The starting design was a nanobody against arsenate reductase from Campylobacterales, and it sat on its target mainly through its CDR2 and CDR3 loops.

Target sequence: MKVYGIKNCDSVRKAVRFLRDRNIDFEMVDFKVNPVGCDTIERWLRQIPVEALFNSRGTSYRRLGLKKLDLDDDQKREWLCRENMLIKRPVIECDDGDIVVGYDEELYKDLFNGQCDT

Starting nanobody: QVQLVESGGGSVQAGGSLRLSCVASGDTSRIKYMGWFRQAPGKEREGVAALRIRRSKPYYADSVKGRFTVSLDNAKNTVYLQMNSLKPEDTALYYCAARHHLGNNFFETQEYAYWGQGTQVTVSA

Backbone model:
Amino acid sequence: MKVYGIKNCDSVRKAVRFLRDRNIDFEMVDFKVNPVGCDTIERWLRQIPVEALFNSRGTSYRRLGLKKLDLDDDQKREWLCRENMLIKRPVIECDDGDIVVGYDEELYKDLFNGQCDT
Amino acid sequence: QVQLVESGGGSVQAGGSLRLSCVASGDTSRIKYMGWFRQAPGKEREGVAALRIRRSKPYYADSVKGRFTVSLDNAKNTVYLQMNSLKPEDTALYYCAARHHLGNNFFETQEYAYWGQGTQVTVSA
Repeated sequence: MKVYGIKNCDSVRKAVRFLRDRNIDFEMVDFKVNPVGCDTIERWLRQIPVEALFNSRGTSYRRLGLKKLDLDDDQKREWLCRENMLIKRPVIECDDGDIVVGYDEELYKDLFNGQCDT
Repeated sequence: QVQLVESGGGSVQAGGSLRLSCVASGDTSRIKYMGWFRQAPGKEREGVAALRIRRSKPYYADSVKGRFTVSLDNAKNTVYLQMNSLKPEDTALYYCAARHHLGNNFFETQEYAYWGQGTQVTVSA
């Protein structure tokens, strides 16, 4: 199990705490230390729509002025590769390759009872 | 790609029951959730029930809890919506939907990539 995000993000801290409280082993992948490339982004986007991965409510989206560009799906895909800070956090990747985007306690209770039950 | 075909709609008196079916075909092994949505004339499409395929875990909108039951027949690739104690406000075009990704927003239409054409349910007073 891998947890992708930024260590200081509130949602990532909540996810990490949930997993640790239940003694679930995971590797933390911090985007600021180990950025992901287009290969990883494309692997994830084979499972989910780009809207489910693209963070349009964060500081990076506003700072880059992306709202006025009216991005299509292909443009959002390219931006995710270039600016990992646009990725919704956390992304949990199970050993079988299934992903869970964002933190939700009730969803995590359903999916993470000792291991990924995706 | 996934194709969805609804059936089982019809007309019924208030207090009656109907069972809707949704047959899935195509690339069904990647489906994580199936949902039932409805749209009354002049209203927005709303979610009523969803099913996490793995473990067959159901989710319901508050307006239908205790009256509607969603279930799965894996052998037939079919999801059912059993609708009991029907009310006139349940009158709508009912849609089956499917999505490949995990998440919580079970009743958000934008989360679902595949849709059926719908089946009409009419509940008379």

Numbering here runs sequentially along each chain, without an antibody scheme. In CDR2, R52, R54 and R55 formed salt bridges with target D117, while K57 and Y59 engaged target D110. In CDR3, H101 and L102 rested on a largely hydrophobic surface, and in CDR1, K32 paired with target D98. All structures and all gains or losses in binding were computed, and none was checked by experiment.

The first mutant was R52H/N104Y. Binder R52 had lain against target L111 and held D117 by both a salt bridge and a hydrogen bond to its backbone, while binder N104 touched target D104. The modelled interaction got weaker, and the starting design remained the current lead. No reliable placement emerged for the mutant. Histidine, shorter than arginine and mostly uncharged, may have served the aspartate poorly, though the tyrosine could also have contributed.

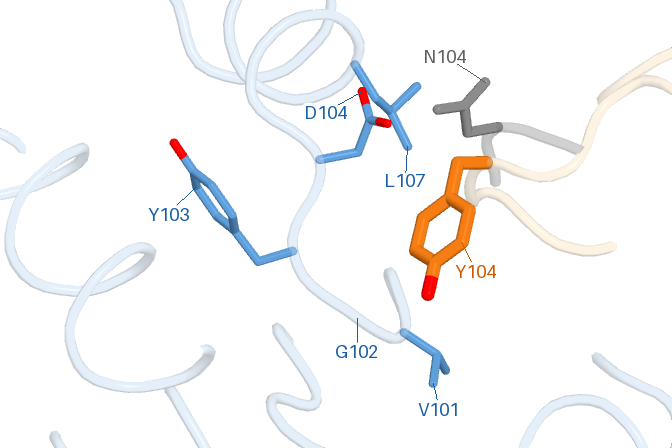
N104Y near target V101, Y103, D104 and L107, with the old side chain gray, the new one orange and target residues blue. Here and below, any dashes link polar atoms that lie close in one sampled model; the text follows the consensus of the predictions, so the two can differ.

R30L/R54Y replaced two binder arginines: R30, which grazed target R46 and Q47, and R54, which lay along target D117 and T118 and paired with the aspartate. This weakened the modelled interaction and left the binding geometry uncertain. Losing the charge at position 54 was a plausible cause, but the two mutations were not tested apart.

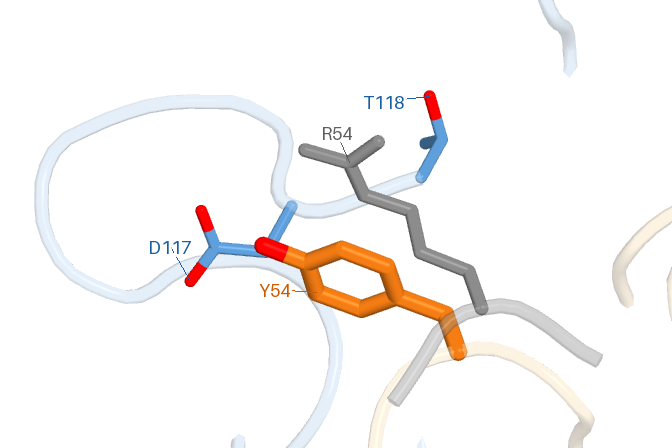
R54Y beside target D117 and T118.

In Y33G/R54P/L102F, the same R54 changed along with binder Y33, which brushed target L107, and binder L102, which nestled against target V100, L111 and T118. The modelled interaction became much weaker, with no dependable structure to inspect. Glycine loosens a backbone and proline restricts it, so altered loop shapes may have compounded the lost charge.

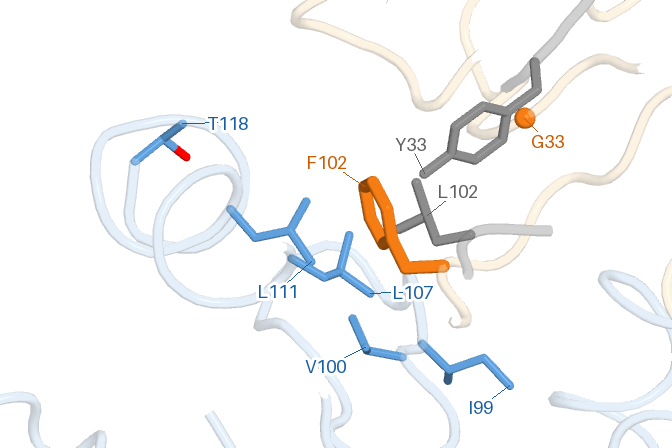
L102F and Y33G with target I99, V100, L107, L111 and T118.

R52N/R55K/Y59W concentrated on CDR2, where R52 and R55 had bridged to target D117 and Y59 had hydrogen-bonded to target D110. A large loss in predicted binding followed. The mutant could not be placed with confidence, so disruption of the contacts with these aspartates was only a reasonable guess.

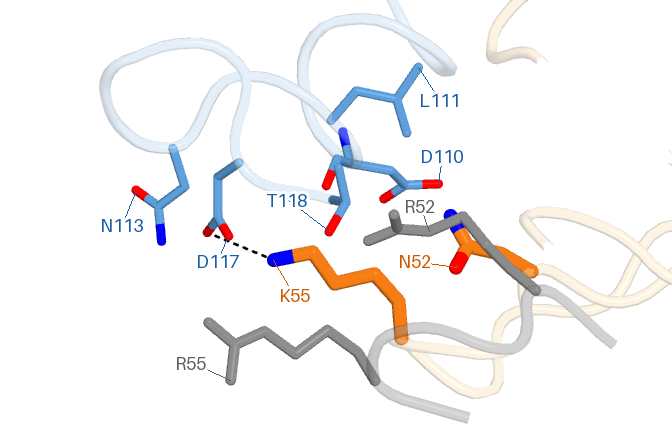
R55K and R52N near target D110, L111, D117 and T118.

Next came K32A/R52K, which removed the binder lysine paired with target D98 and exchanged the arginine on target L111 and D117 for lysine. The modelled interaction weakened, and its geometry was unresolved. Either the D98 bridge mattered, or lysine could not reproduce arginine's reach and hydrogen bonding, or perhaps both.

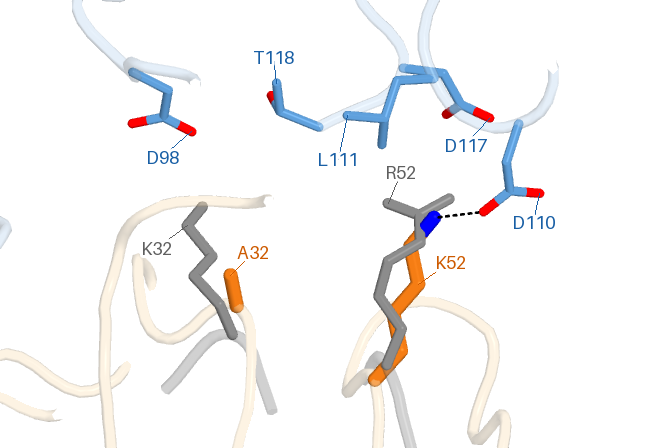
R52K and K32A with target D98, D110, L111 and D117.

E111V changed a CDR3 glutamate that had no persistent contact with the target. Predicted binding fell, and no trustworthy arrangement was found. The starting contacts did not explain this loss.

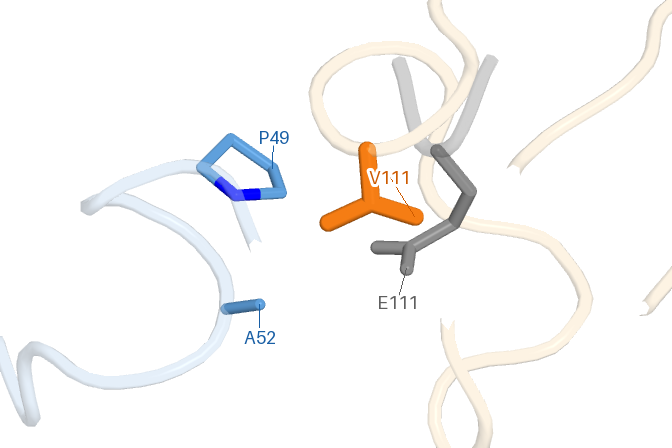
E111V near target P49 and A52.

Y33R/R55P altered the binder tyrosine at the edge of target L107 and an arginine that lay against and paired with target D117. The result was a weaker modelled interaction without a clear binding mode. Proline removed a charge and may have distorted CDR2, while losing the ring at position 33 could have carried its own cost.

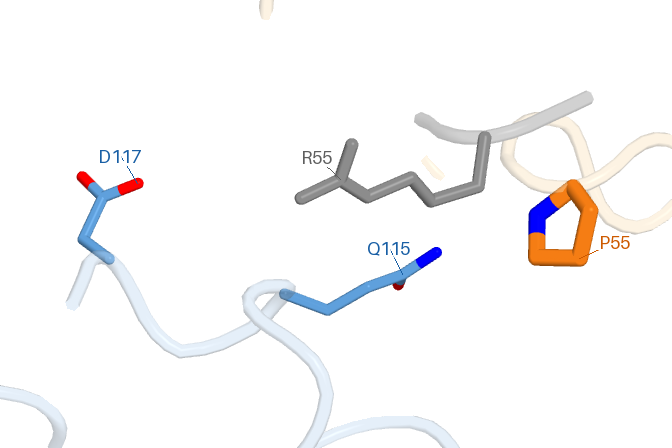
R55P beside target Q115 and D117.

R52N was then tried alone, isolating the arginine that contacted target L111 and D117. The modelled interaction got weaker, though less severely than with R52N/R55K/Y59W. New contacts could not be assigned reliably. As every replacement of R52 so far had accompanied a loss, the starting design probably depended on its hold on D117.

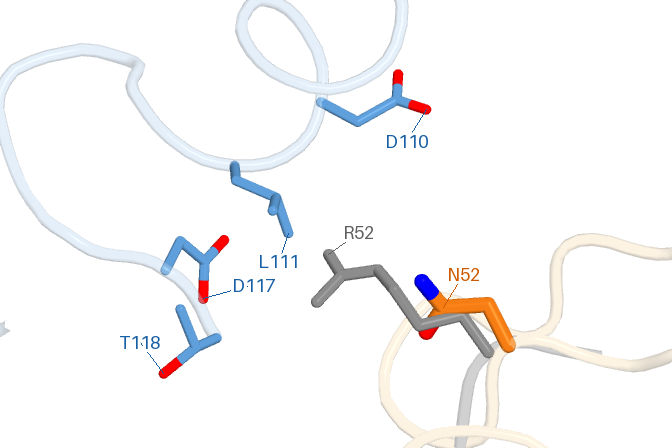
R52N with target D110, L111, D117 and T118.

Y59A removed the binder ring whose hydroxyl had been hydrogen-bonded to target D110. The modelled interaction was essentially unchanged, and the mutation was not kept. Alanine made no lasting contact, but binder R52 picked up a salt bridge to target D110, which may have compensated.

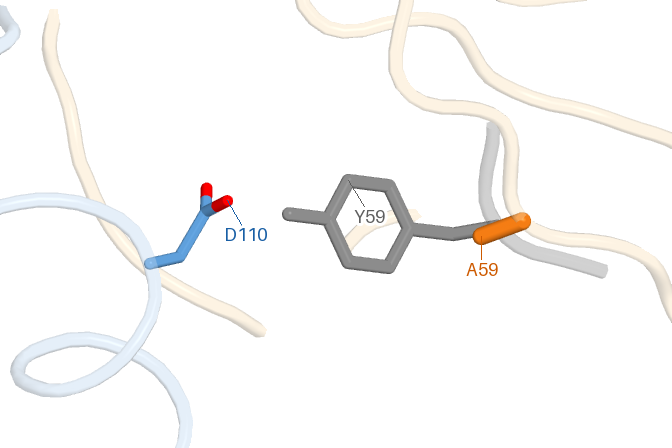
Y59A beside target D110.

L102Y exchanged the CDR3 leucine on target V100, L111 and T118 for tyrosine. The modelled interaction got much stronger, and this mutant became the current lead. Y102 retained those neighbours, reached target L107 and formed backbone-to-backbone hydrogen bonds with the target strand at I99 and V101. Leucine has the same backbone groups, so the larger ring probably helped by filling the hydrophobic site and seating the loop where it could pair with the strand.

CDR2 also rearranged. R52 moved from target L111 to L107 and traded its hydrogen bond to the D117 backbone for a salt bridge with D110. Binder R54 lost its bridge to target D117 and bonded to the backbone of D110.

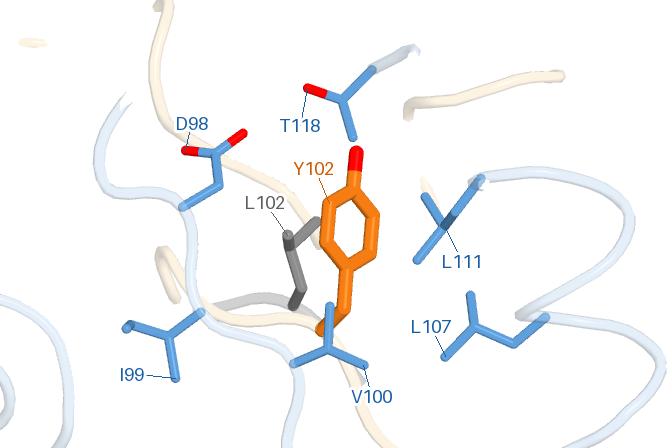
L102Y among target I99, V100, L107, L111 and T118.

On this background, Y33L replaced the binder tyrosine that only skimmed target L107. Predicted binding dropped sharply. Leucine made no consistent contact, and although binder R54 regained target D117, that did not offset the loss. So faint a contact hardly explained the size of the effect; the tyrosine may instead have supported the nanobody's own binding loops.

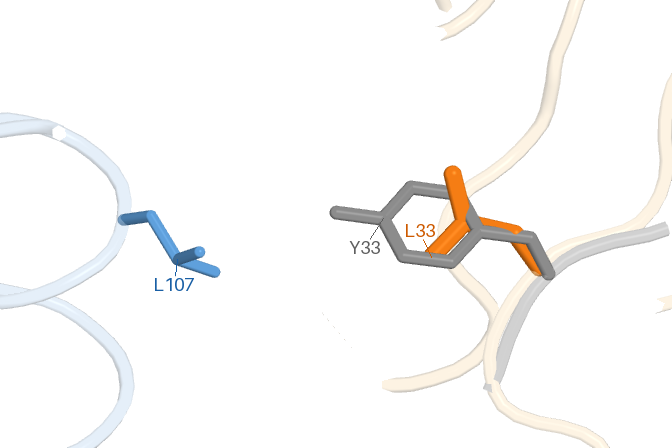
Y33L near target L107.

G103S/N104A changed the residues just after binder Y102. G103 had lightly touched target V101 and L107, and N104 had rested on target D104. The modelled interaction strengthened, and both mutations joined the current lead. Their own contacts stayed much the same, while binder R54 recovered its bridge to target D117 and binder H100 settled against target Q47. A subtle adjustment of CDR3 was a possible reason, with neither mutation individually credited.

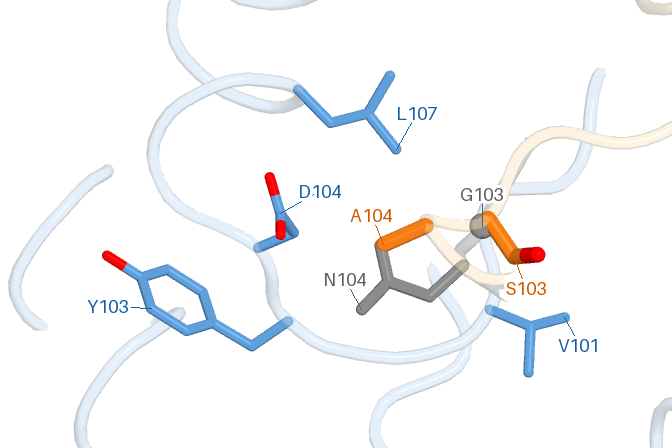
N104A and G103S with target V101, Y103, D104 and L107.

R55K/H100L/H101F spanned two loops. In the current lead, R55 paired with target D110, H100 touched target Q47, and H101 lay on target I48 and I99. The mutant gave a stronger modelled interaction, and all three mutations were carried forward. K55 bridged to target D117, L100 stayed on Q47, and F101 spread across Q47, I48, I99 and V101.

Elsewhere, binder R30 and R54 gained hydrogen bonds to the target backbone at R46 and T118, respectively, and binder Y102 reached target D98. Bridges from binder R52 to target D110 and from binder E111 to target K88 disappeared. Phenylalanine plausibly suited the nonpolar patch better than histidine, although its share of the gain was not isolated.

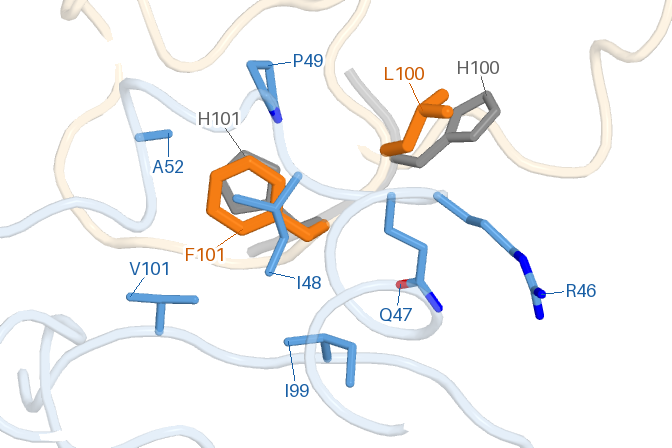
H101F and H100L with target Q47, I48, P49, I99 and V101.

K32R/N105D/Q110E involved binder K32, paired with target D98; binder N105, which had no regular partner; and binder Q110, which leaned on target E51. The modelled interaction stayed about level, so the current lead was retained. R32 preserved the bridge, D105 remained unengaged, and E110 put a negative charge close to target E51. Among other shifts, binder R54 switched its bridge from target D117 to D98, and binder F101 left target Q47. New polar contacts may have balanced the repulsion and the losses.

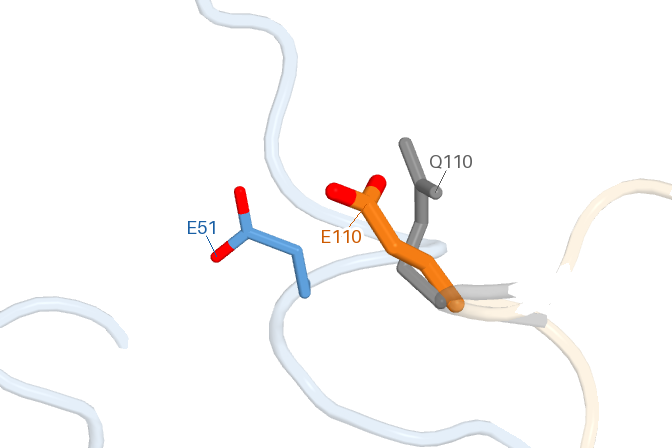
Q110E beside target E51.

Y33I/F101I put isoleucine in place of two binder rings, Y33 at the fringe of target L107 and F101 across target Q47, I48, I99 and V101. The modelled interaction got far weaker. I101 kept only target I48, I33 had no stable contact, and binder R30 and L100 lost their holds on target R46 and Q47. Isoleucine probably covered too little of the patch, but Y33L alone had been very costly, so position 33 could have accounted for much of the decline.

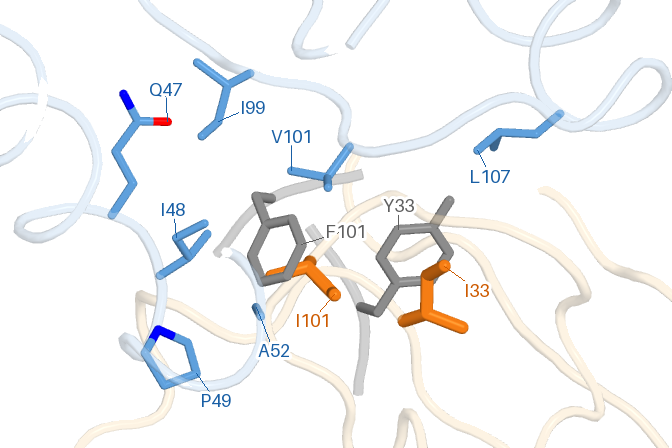
F101I and Y33I with target Q47, I48, I99, V101 and L107.

R52L revisited a binder arginine that by now made only glancing contact with target D110, L111, D117 and T118. Predicted binding hardly moved, and the current lead stood. Leucine just brushed target D110. Binder R54 and K55 lost their bridges to target D117, and R54 shifted its hydrogen bond from the backbone of target T118 to that of L111. The contrast with R52N suggested that the remodelled CDR3 had reduced the reliance on R52, although the replacements also differed.

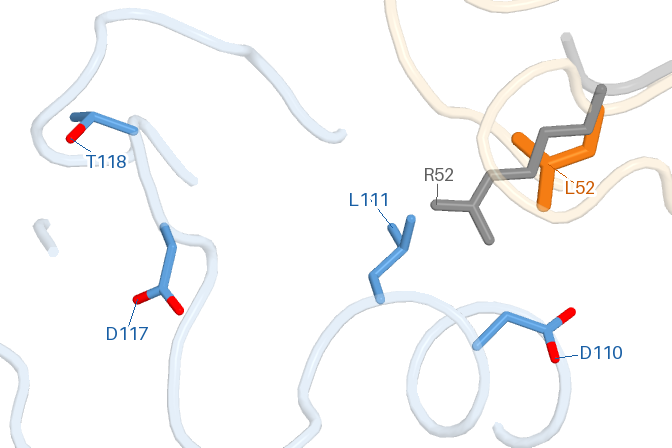
R52L near target D110, L111, D117 and T118.

The best design overall was R55K/H100L/H101F/L102Y/G103S/N104A, with a confidently predicted interface and a much stronger modelled interaction than the starting nanobody.

Final nanobody: QVQLVESGGGSVQAGGSLRLSCVASGDTSRIKYMGWFRQAPGKEREGVAALRIRKSKPYYADSVKGRFTVSLDNAKNTVYLQMNSLKPEDTALYYCAARLFYSANFFETQEYAYWGQGTQVTVSA

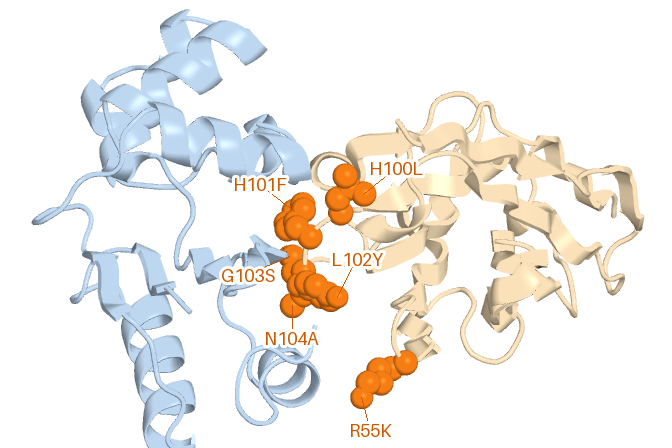
The whole final complex, with the target pale blue, the binder pale orange and side chains that differ from the start as orange spheres.

Against this target, the predictions favored an aromatic CDR3 lying along the strand from D98 to V101. The clearest preference was tyrosine at binder position 102, with its ring against target V100, L111 and T118 and its backbone paired with I99 and V101. Phenylalanine at binder position 101 covered the neighbouring patch around target I48, accompanied by leucine at 100 and small residues at 103 and 104, all favored as parts of combinations.

Around that core, the preferred design met the target's acids with positive side chains: K32 at target D98, K57 at target D110, and R54 and K55 at target D117. Individual salt bridges appeared exchangeable, and Y59 was dispensable in the starting design. The predictions argued for keeping binder Y33 and, on thinner evidence, E111, despite their sparse initial contacts. They disfavored replacing R52 before CDR3 was well seated, as well as combinations that put proline into CDR2 or took the aromatic ring from position 101.